# Side-chain edits to a minibinder against a PIG-L deacetylase family protein

The starting design was a helical minibinder of 77 residues, modelled with its first and third helices against a largely helical, alanine-rich surface of a PIG-L deacetylase family protein from Paracoccaceae.

Target sequence, possibly a single domain of the protein: MIGALLDLARAVAPVPAPALLADAPALVVVAPHPDDETLGCGALIHEAACRDLPTRIICVTTGNRSHPNSQSHPPAALAALRRAEFEAAVDLLSPNARRHWLGHDDCGLPEDPAGLARDLDPLCPRGALVLTTWRGDPHVDHRRAAMAVERMYAARGDLRLLSYPVWGRFPETLPQPAGRLLRLSATPGALARKAAALACHRSQMTPLIADDPEGFVMSAGHQAHFLTEPEIYLA

Starting binder sequence: GFVYDENYTPIENFALYMQQVKEIFENYEDKDEIRKRSLDIVAEVEEKYADEDPETSKILKIGFDNLRELIEALLAE

A model of the two together, with the target as the first chain:
Amino acid sequence: MIGALLDLARAVAPVPAPALLADAPALVVVAPHPDDETLGCGALIHEAACRDLPTRIICVTTGNRSHPNSQSHPPAALAALRRAEFEAAVDLLSPNARRHWLGHDDCGLPEDPAGLARDLDPLCPRGALVLTTWRGDPHVDHRRAAMAVERMYAARGDLRLLSYPVWGRFPETLPQPAGRLLRLSATPGALARKAAALACHRSQMTPLIADDPEGFVMSAGHQAHFLTEPEIYLA
Amino acid sequence: GFVYDENYTPIENFALYMQQVKEIFENYEDKDEIRKRSLDIVAEVEEKYADEDPETSKILKIGFDNLRELIEALLAE
């Protein structure tokens, strides 16, 4: 079953990374959880790195509640593990990217976007292209990160903004109008790098944390989807 | 066998191998046949690129290990 958003995206002619990056002097990627940067943007991040585009990757939460019943990985240990996984993934995608770890609890982003918007603002160079999760995404942290980025974007006036779906790729109906869709035609090298980077997120992609069998593990079908279906951006 | 492009680097060809595995899952129904065909590609590609430079080898190893795990996970459903 193909989701409604991806079905619409298949009707759009794909574009190469230079068309998305345009003449932006920097790329800023806002990832609500460690892995969102790879799932939604891994190929584009690598293509930007191949062009020496200054890049900042901002991980908003620690993802520390993906395995709430694990005794071997209580929240602080899980945060440390996921930070290490994030760093390893970014090393493969964009080794020179600046990494920012904001330390919010998983599912703990404030409803009021003002604080996060203030924290993000100094991390975005003048004229940067900012990537954030799509506001139509079903995950609360994805929506709240989007709201914070949108608030910052509206206050600045100099930024470009694109959003990327993660879980929003799968629902059979659109939760809101999609707007203008862009579909990346990624290079084979970027696709291979994305695959290797996603594998670095082992706690999320495998049953590595065995003592919480009900903890999150991305299904094999979803993993295959993110590795073989194109990246989508909404303007 | 597997299909590759002689004008692609080993890393670029890994993307083609991922697509070939996807096609096997789309075109076959028998799990034993899918497993054999998919894992044969991984084994042949690992052998083909066994002597690459250290950076290439690191990336390919991550990719092949993950692809093998993913193949088995898809078939376990």
């Amino acid at each position: 079953m193909i989701g409604a958003l991806l079905d619409l995206a298949r009707a759009v002619a794909p574009v190469p990374a230079p068309a998305l990056l345009a003449d932006a002097p920097a790329l800023v990627v806002v990832a609500p959880h460690p892995d969102d940067e790879t799932l939604g943007c891994g190929a584009l991040i690598h293509e930007a790195a191949c062009r020496d585009l200054p890049t900042r990757i901002i991980c908003v939460t620690t993802g520390n509640r993906s395995h709430p019943n694990s005794q071997s990985h209580p929240p602080a240990a899980l945060a440390a593990l996921r930070r290490a996984e994030f760093e390893a993934a970014v090393d493969l995608l964009s080794p020179n990217a600046r990494r920012h770890w904001l330390g919010h609890d998983d599912c703990g982003l404030p409803e009021d976007p003002a604080g996060l918007a203030r924290d993000l603002d100094p991390l975005c160079p003048r004229g940067a292209l900012v990537l954030t999760t799509w506001r139509g995404d079903p995950h609360v942290d994805h929506r709240r990160a989007a709201m914070a980025v949108e608030r910052m974007y509206a206050a600045r006036g100099d930024l470009r903004l694109l959003s990327y779906p993660v879980w929003g790729r799968f629902p059979e109906t659109l939760p809101q109008p999609a707007g203008r869709l862009l579909r990346l035609s990624a290079t084979p090298g970027a696709l291979a790098r994305k695959a290797a980077a996603l594998a670095c997120h082992r706690s999320q992609m495998t049953p590595l944390i065995a003592d919480d069998p009900e903890g999150f593990v991305m299904s094999a079908g979803h993993q295959a989807h993110f590795l073989t279906e194109p990246e989508i951006y909404l303007a | 066998g597997f299909v590759y492009d002689e004008n692609y680097t080993p890393i670029e060809n890994f993307a083609l191998y991922m697509q070939q595995v996807k096609e096997i899952f789309e075109n076959y129904e028998d799990k034993d046949e899918i497993r054999k065909r998919s894992l044969d590609i991984v084994a042949e590609v690992e052998e083909k690129y066994a002597d690459e430079d250290p950076e290439t080898s690191k990336i390919l190893k991550i990719g092949f290990d993950n692809l093998r795990e993913l193949i088995e996970a898809l078939l376990a459903e």

On helix 1, binder residues E12 and A15 joined the loop residue Y8 around target P188. Binder F14 lay against target A192 and M18 against A195, while K22 touched target T228 and formed a salt bridge with E229. On helix 3, binder I59, I62 and N66 met target R193, A196 and A199, respectively. Binder L70 covered target A220, Q223 and A224, and L74 also reached A220. Salt bridges linked binder E55 and E69 to target R193 and R202.

All structures and binding outcomes described here were computed, not measured. Each variant was made from, and compared with, the best design up to that point, termed the reference.

## Helix 3 and the neighbouring helix 2

The first edit to consider, I62V, was predicted to hurt binding severely. Valine still met target A196, but the salt bridge from binder E55 to target R193 disappeared. A small target alanine may need a partner long enough to fill the space above it, although the contacts alone did not account for so large a decline. I62 was retained.

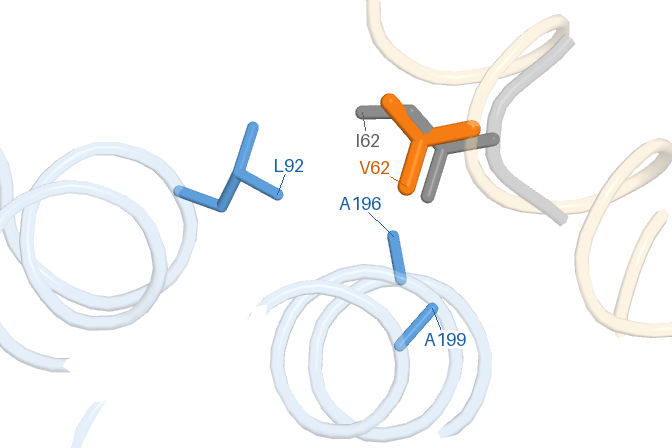
The I62V edit, with the old side chain in gray, the new one in orange, and target L92, A196 and A199 in blue. Each close-up shows one of several predicted models, with close polar atoms joined by dashes; the text goes by what most predictions agree on, which may be fewer bonds.

With A73N, the binder was modelled to bind about as well as the reference. Alanine and asparagine both only grazed target A220. Binder L74 gained contact with target A224, and the E55 salt bridge was again lost, suggesting that this loss alone had not caused the preceding decline. The edit was not kept.

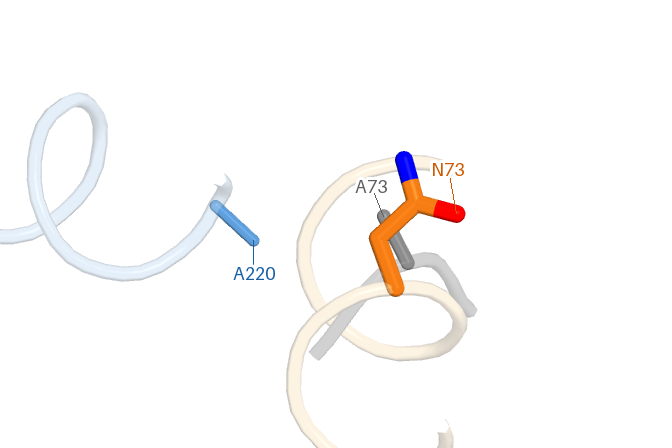
The A73N edit beside target A220.

The expectation for K48H was much weaker binding. Neither side chain at this helix 2 position held a lasting contact with the target, although binder E12 came away from target P188. An indirect effect on the fold was possible, since histidine favors helices less than lysine, but the cause remained unclear. The reference stood.

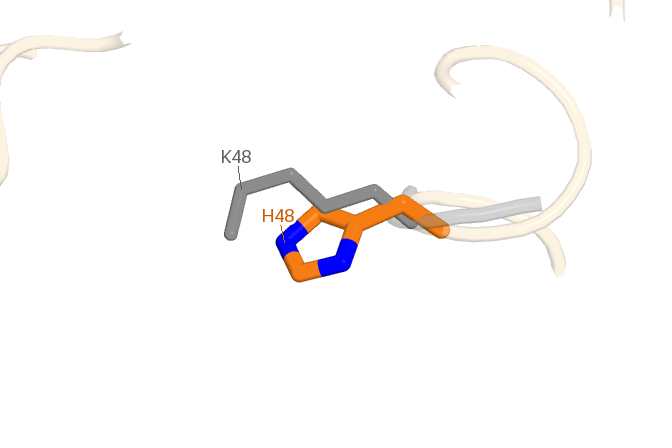
The K48H edit, with no target residue near enough to be drawn.

## Helix 1 opposite target P188 and T228

For A15R, predicted affinity fell far below that of the reference. Alanine had rested against target P188, whereas the arginine variant could not be placed reliably on the target. A site suited to a methyl group probably had no room for a long, charged side chain. The variant was discarded.

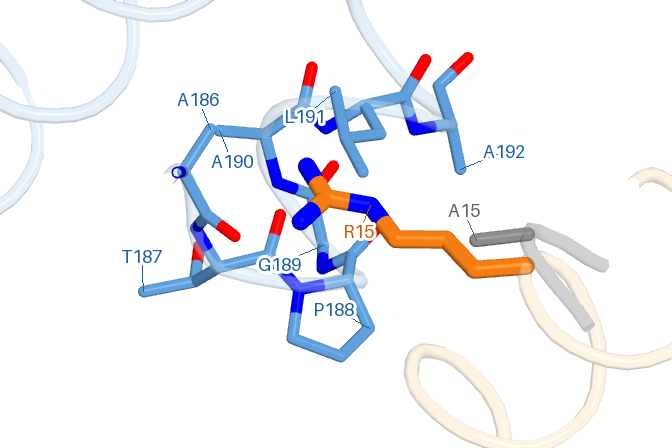
The A15R variant laid onto the earlier pose, with target residues A186 to A192, including P188.

The next edit, Q19M, was predicted to help binding. Glutamine had only brushed target T228, but methionine settled against it, plausibly because a flexible, nonpolar side chain suits the threonine methyl group. Binder L74 also reached target A224, while the E55 salt bridge to target R193 was lost. This variant became the reference.

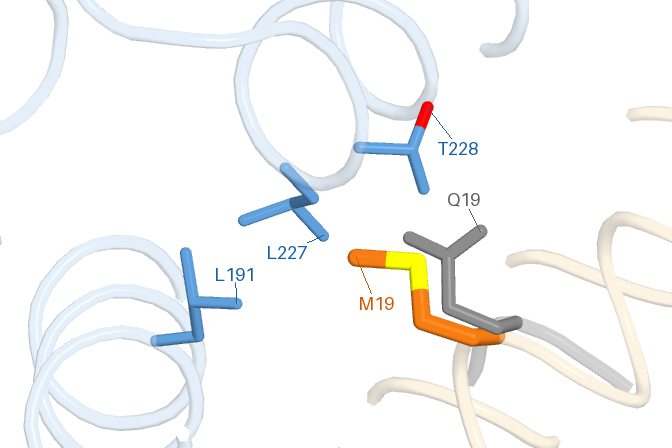
The Q19M edit with target L191, L227 and T228.

## The binder's C-terminus and position 19

Introduced alongside M19, A73N left the binder with about the same modelled affinity. Position 73 again only skirted target A220, and binder L70 lost its contact with target Q223 at no evident cost. Alanine was retained.

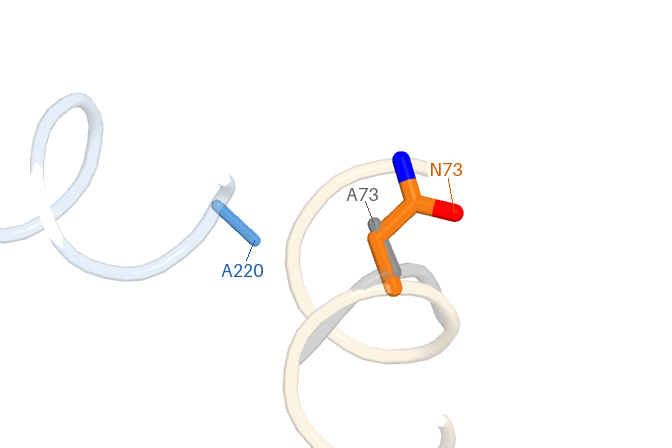
The A73N edit in the M19 background, beside target A220.

E77Y was expected to weaken binding greatly. In the reference, the binder's terminal glutamate made a hydrogen bond to the backbone of target A220. Tyrosine found no stable contact, and the binder adopted a different pose. The bulky ring may have favored another arrangement, so the decline could not be assigned simply to the missing bond. The edit was rejected.

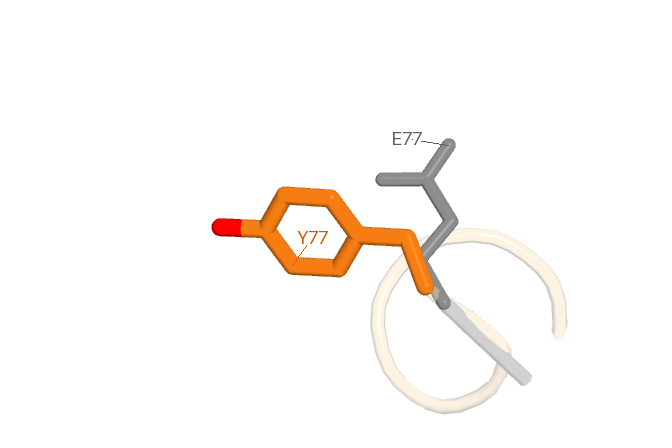
The E77Y edit, with the old binder laid onto the new pose and no target residue near enough to be drawn.

For M19E, computed affinity declined from the reference. Glutamate gave up the contact that methionine had made with target T228, and binder E12 parted from target P188. A charged group was probably ill suited to replace nonpolar packing, particularly with target E229 next in the chain. M19 stayed in place.

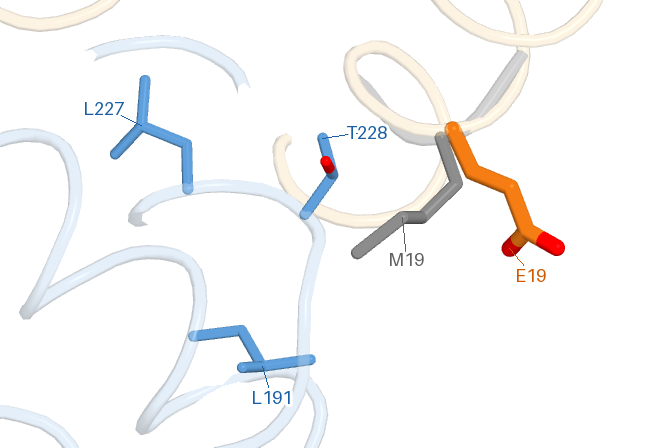
The M19E edit with target L191, L227 and T228.

## Helix 3 opposite target A199 and A220

The following edit, N66Y, helped binding in the prediction. Asparagine had touched only target A199. Tyrosine kept that contact, extended to target A195, L198, Q223 and L227, and formed a hydrogen bond with Q223. Its ring appeared to fill a mostly nonpolar space between the target's helices while offering a hydroxyl to a polar neighbour. The variant, carrying M19 and Y66, became the reference.

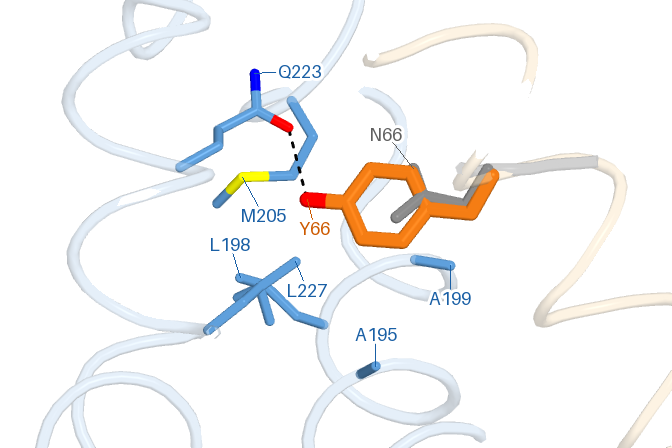
The N66Y edit among target A195, L198, A199, M205, Q223 and L227.

Applied to this reference, A73N made no appreciable difference to how well the binder was predicted to bind. Contact with target A220 stayed marginal, and the salt bridge from binder E69 to target R202 was lost. Similar outcomes across backgrounds suggested that position 73 lay at a tolerant edge of the interface. The edit was not carried forward.

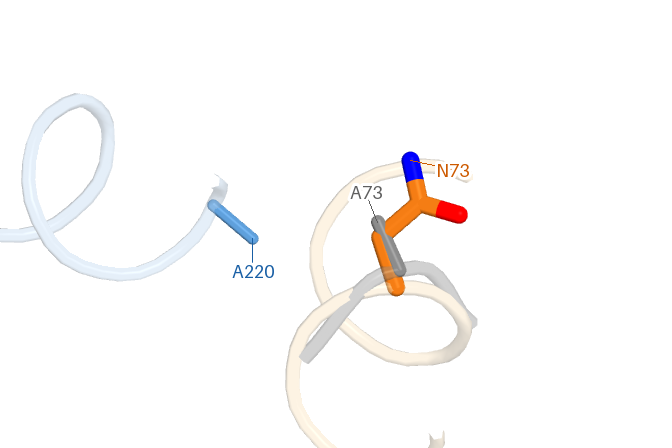
The A73N edit in the M19 and Y66 background, beside target A220.

## The flanks of helix 1

K22N was expected to leave binding essentially unchanged. Asparagine preserved the contact with target T228 but not the salt bridge to E229, and binder Y66 lost touch with target L198. The charge pair may have contributed little, as is common when water competes for both partners. K22 was retained.

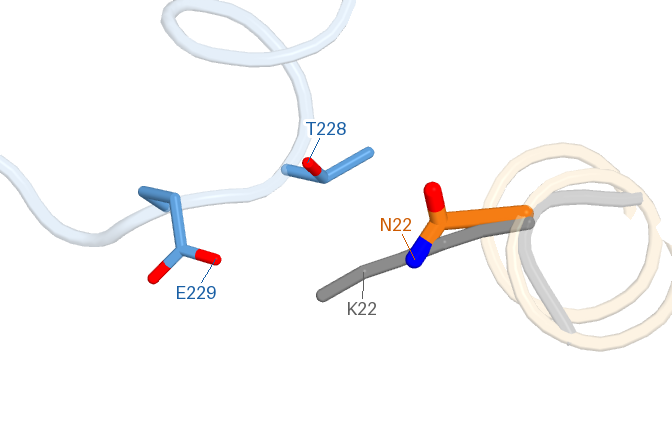
The K22N edit with target T228 and E229.

For Y17L, predicted affinity improved on the reference. Neither residue made a persistent target contact, and binder Y66 lost its contact with target L198, so the interface offered no direct explanation. Leucine might have stabilized helix 1 or improved packing within the binder. L17 joined M19 and Y66 in the new reference.

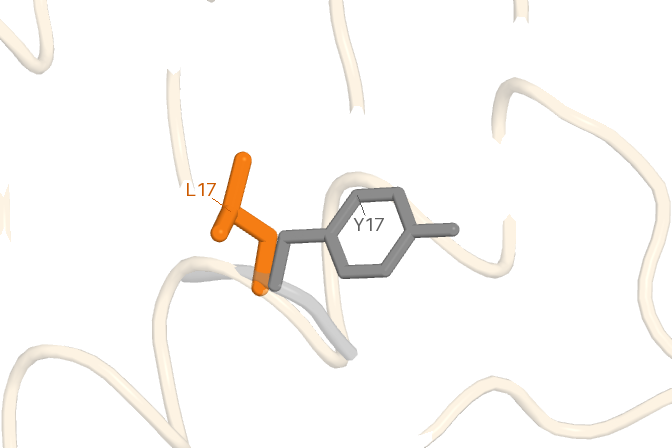
The Y17L edit, with no target residue near enough to be drawn.

## The binder's loops

At the terminus, E77S was predicted to have little effect on binding. Serine lost both the packing against target A220 and the hydrogen bond to its backbone. These contacts therefore seemed dispensable, and the earlier E77Y decline more likely reflected the arrival of tyrosine than the removal of glutamate. The reference was unchanged.

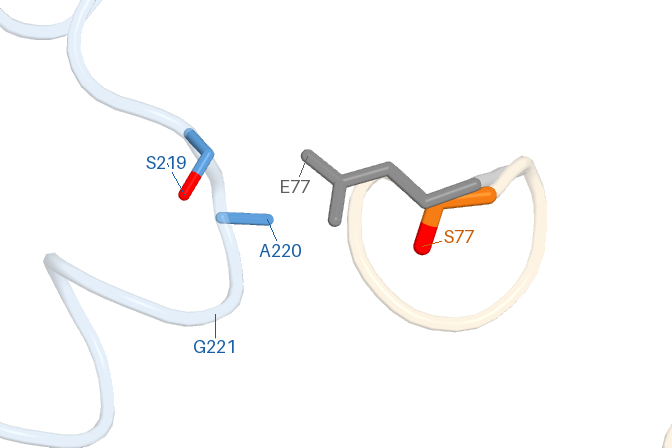
The E77S edit with target S219, A220 and G221.

With D51G, the binder was modelled to bind much as before. Neither aspartate nor glycine engaged the target steadily, and the loop apparently tolerated any added flexibility. The edit was not adopted.

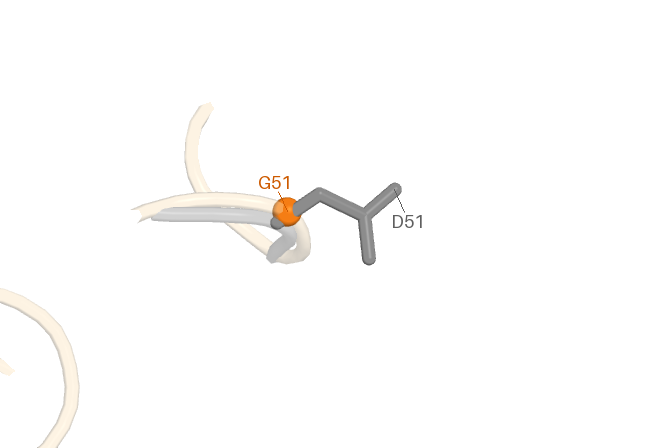
The D51G edit, with no target residue near enough to be drawn.

## The contact face of helix 3

The expectation for L74I was roughly unchanged binding. Leucine had spanned target A220 and A224, whereas isoleucine met only A220, and binder Y66 regained target L198. A nonpolar side chain of the same size seemed sufficient despite its different branching. L74 was retained.

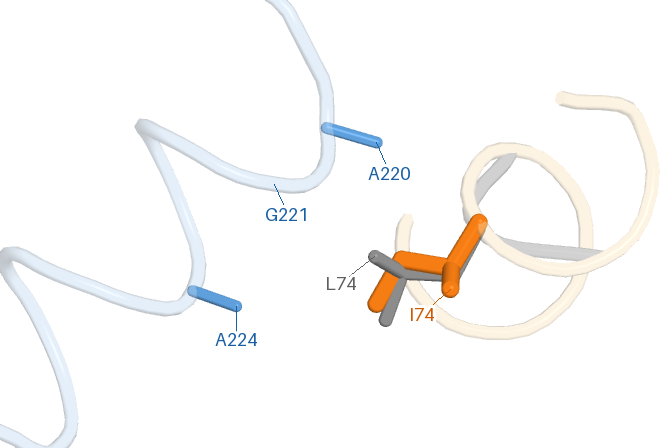
The L74I edit with target A220, G221 and A224.

For the reversion Y66N, computed affinity dropped below the reference. Asparagine kept target A199 but lost A195, L227 and the hydrogen bond to Q223, and the salt bridge from binder E69 to target R202 also vanished. Because that bridge had been lost earlier without evident cost, the tyrosine's own contacts were the likelier cause. Y66 was kept.

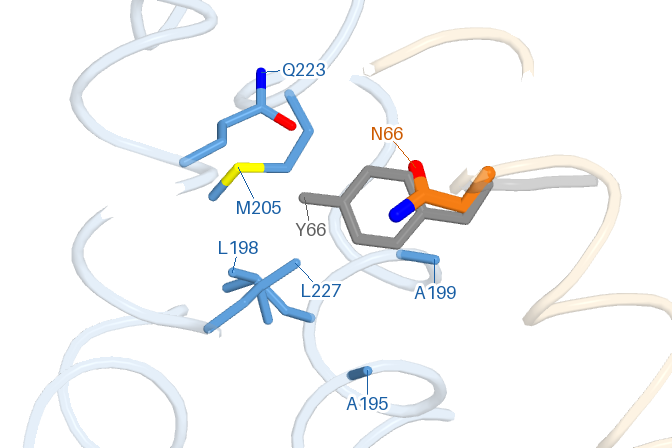
The Y66N edit among target A195, L198, A199, M205, Q223 and L227.

## The interface as a whole

The best design combined Y17L, Q19M and N66Y. It was predicted to bind far better than the starting design, and its interface was modelled with confidence.

Final binder sequence: GFVYDENYTPIENFALLMMQVKEIFENYEDKDEIRKRSLDIVAEVEEKYADEDPETSKILKIGFDYLRELIEALLAE

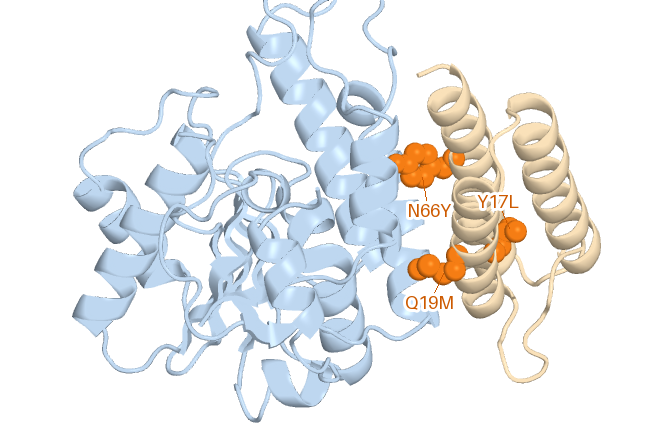
The final complex, with the target in pale blue, the binder in pale orange, and binder L17, M19 and Y66 as orange spheres.

The predictions favored close, mostly nonpolar packing from helices 1 and 3. The clearest preferences were tyrosine at binder position 66, spanning target A195, A199 and L227 and hydrogen bonding to Q223, and methionine rather than glutamine or glutamate at position 19, against target T228. Size appeared to matter in both directions: the small binder A15 was preferred to arginine beside target P188, and the longer I62 to valine over target A196. Leucine was favored over tyrosine at binder position 17, apparently indirectly, while position 74 accepted leucine or isoleucine. Binder Y8, E12, F14, M18, I59 and L70 also lined the interface but were never edited.

Individual salt bridges and the terminal hydrogen bond seemed to matter less to predicted binding. The changes to avoid, on these predictions, were a large charged residue at binder position 15, a negative charge at 19, a shorter side chain at 62 or 66, tyrosine at 77 and, for reasons that remained unclear, histidine at 48.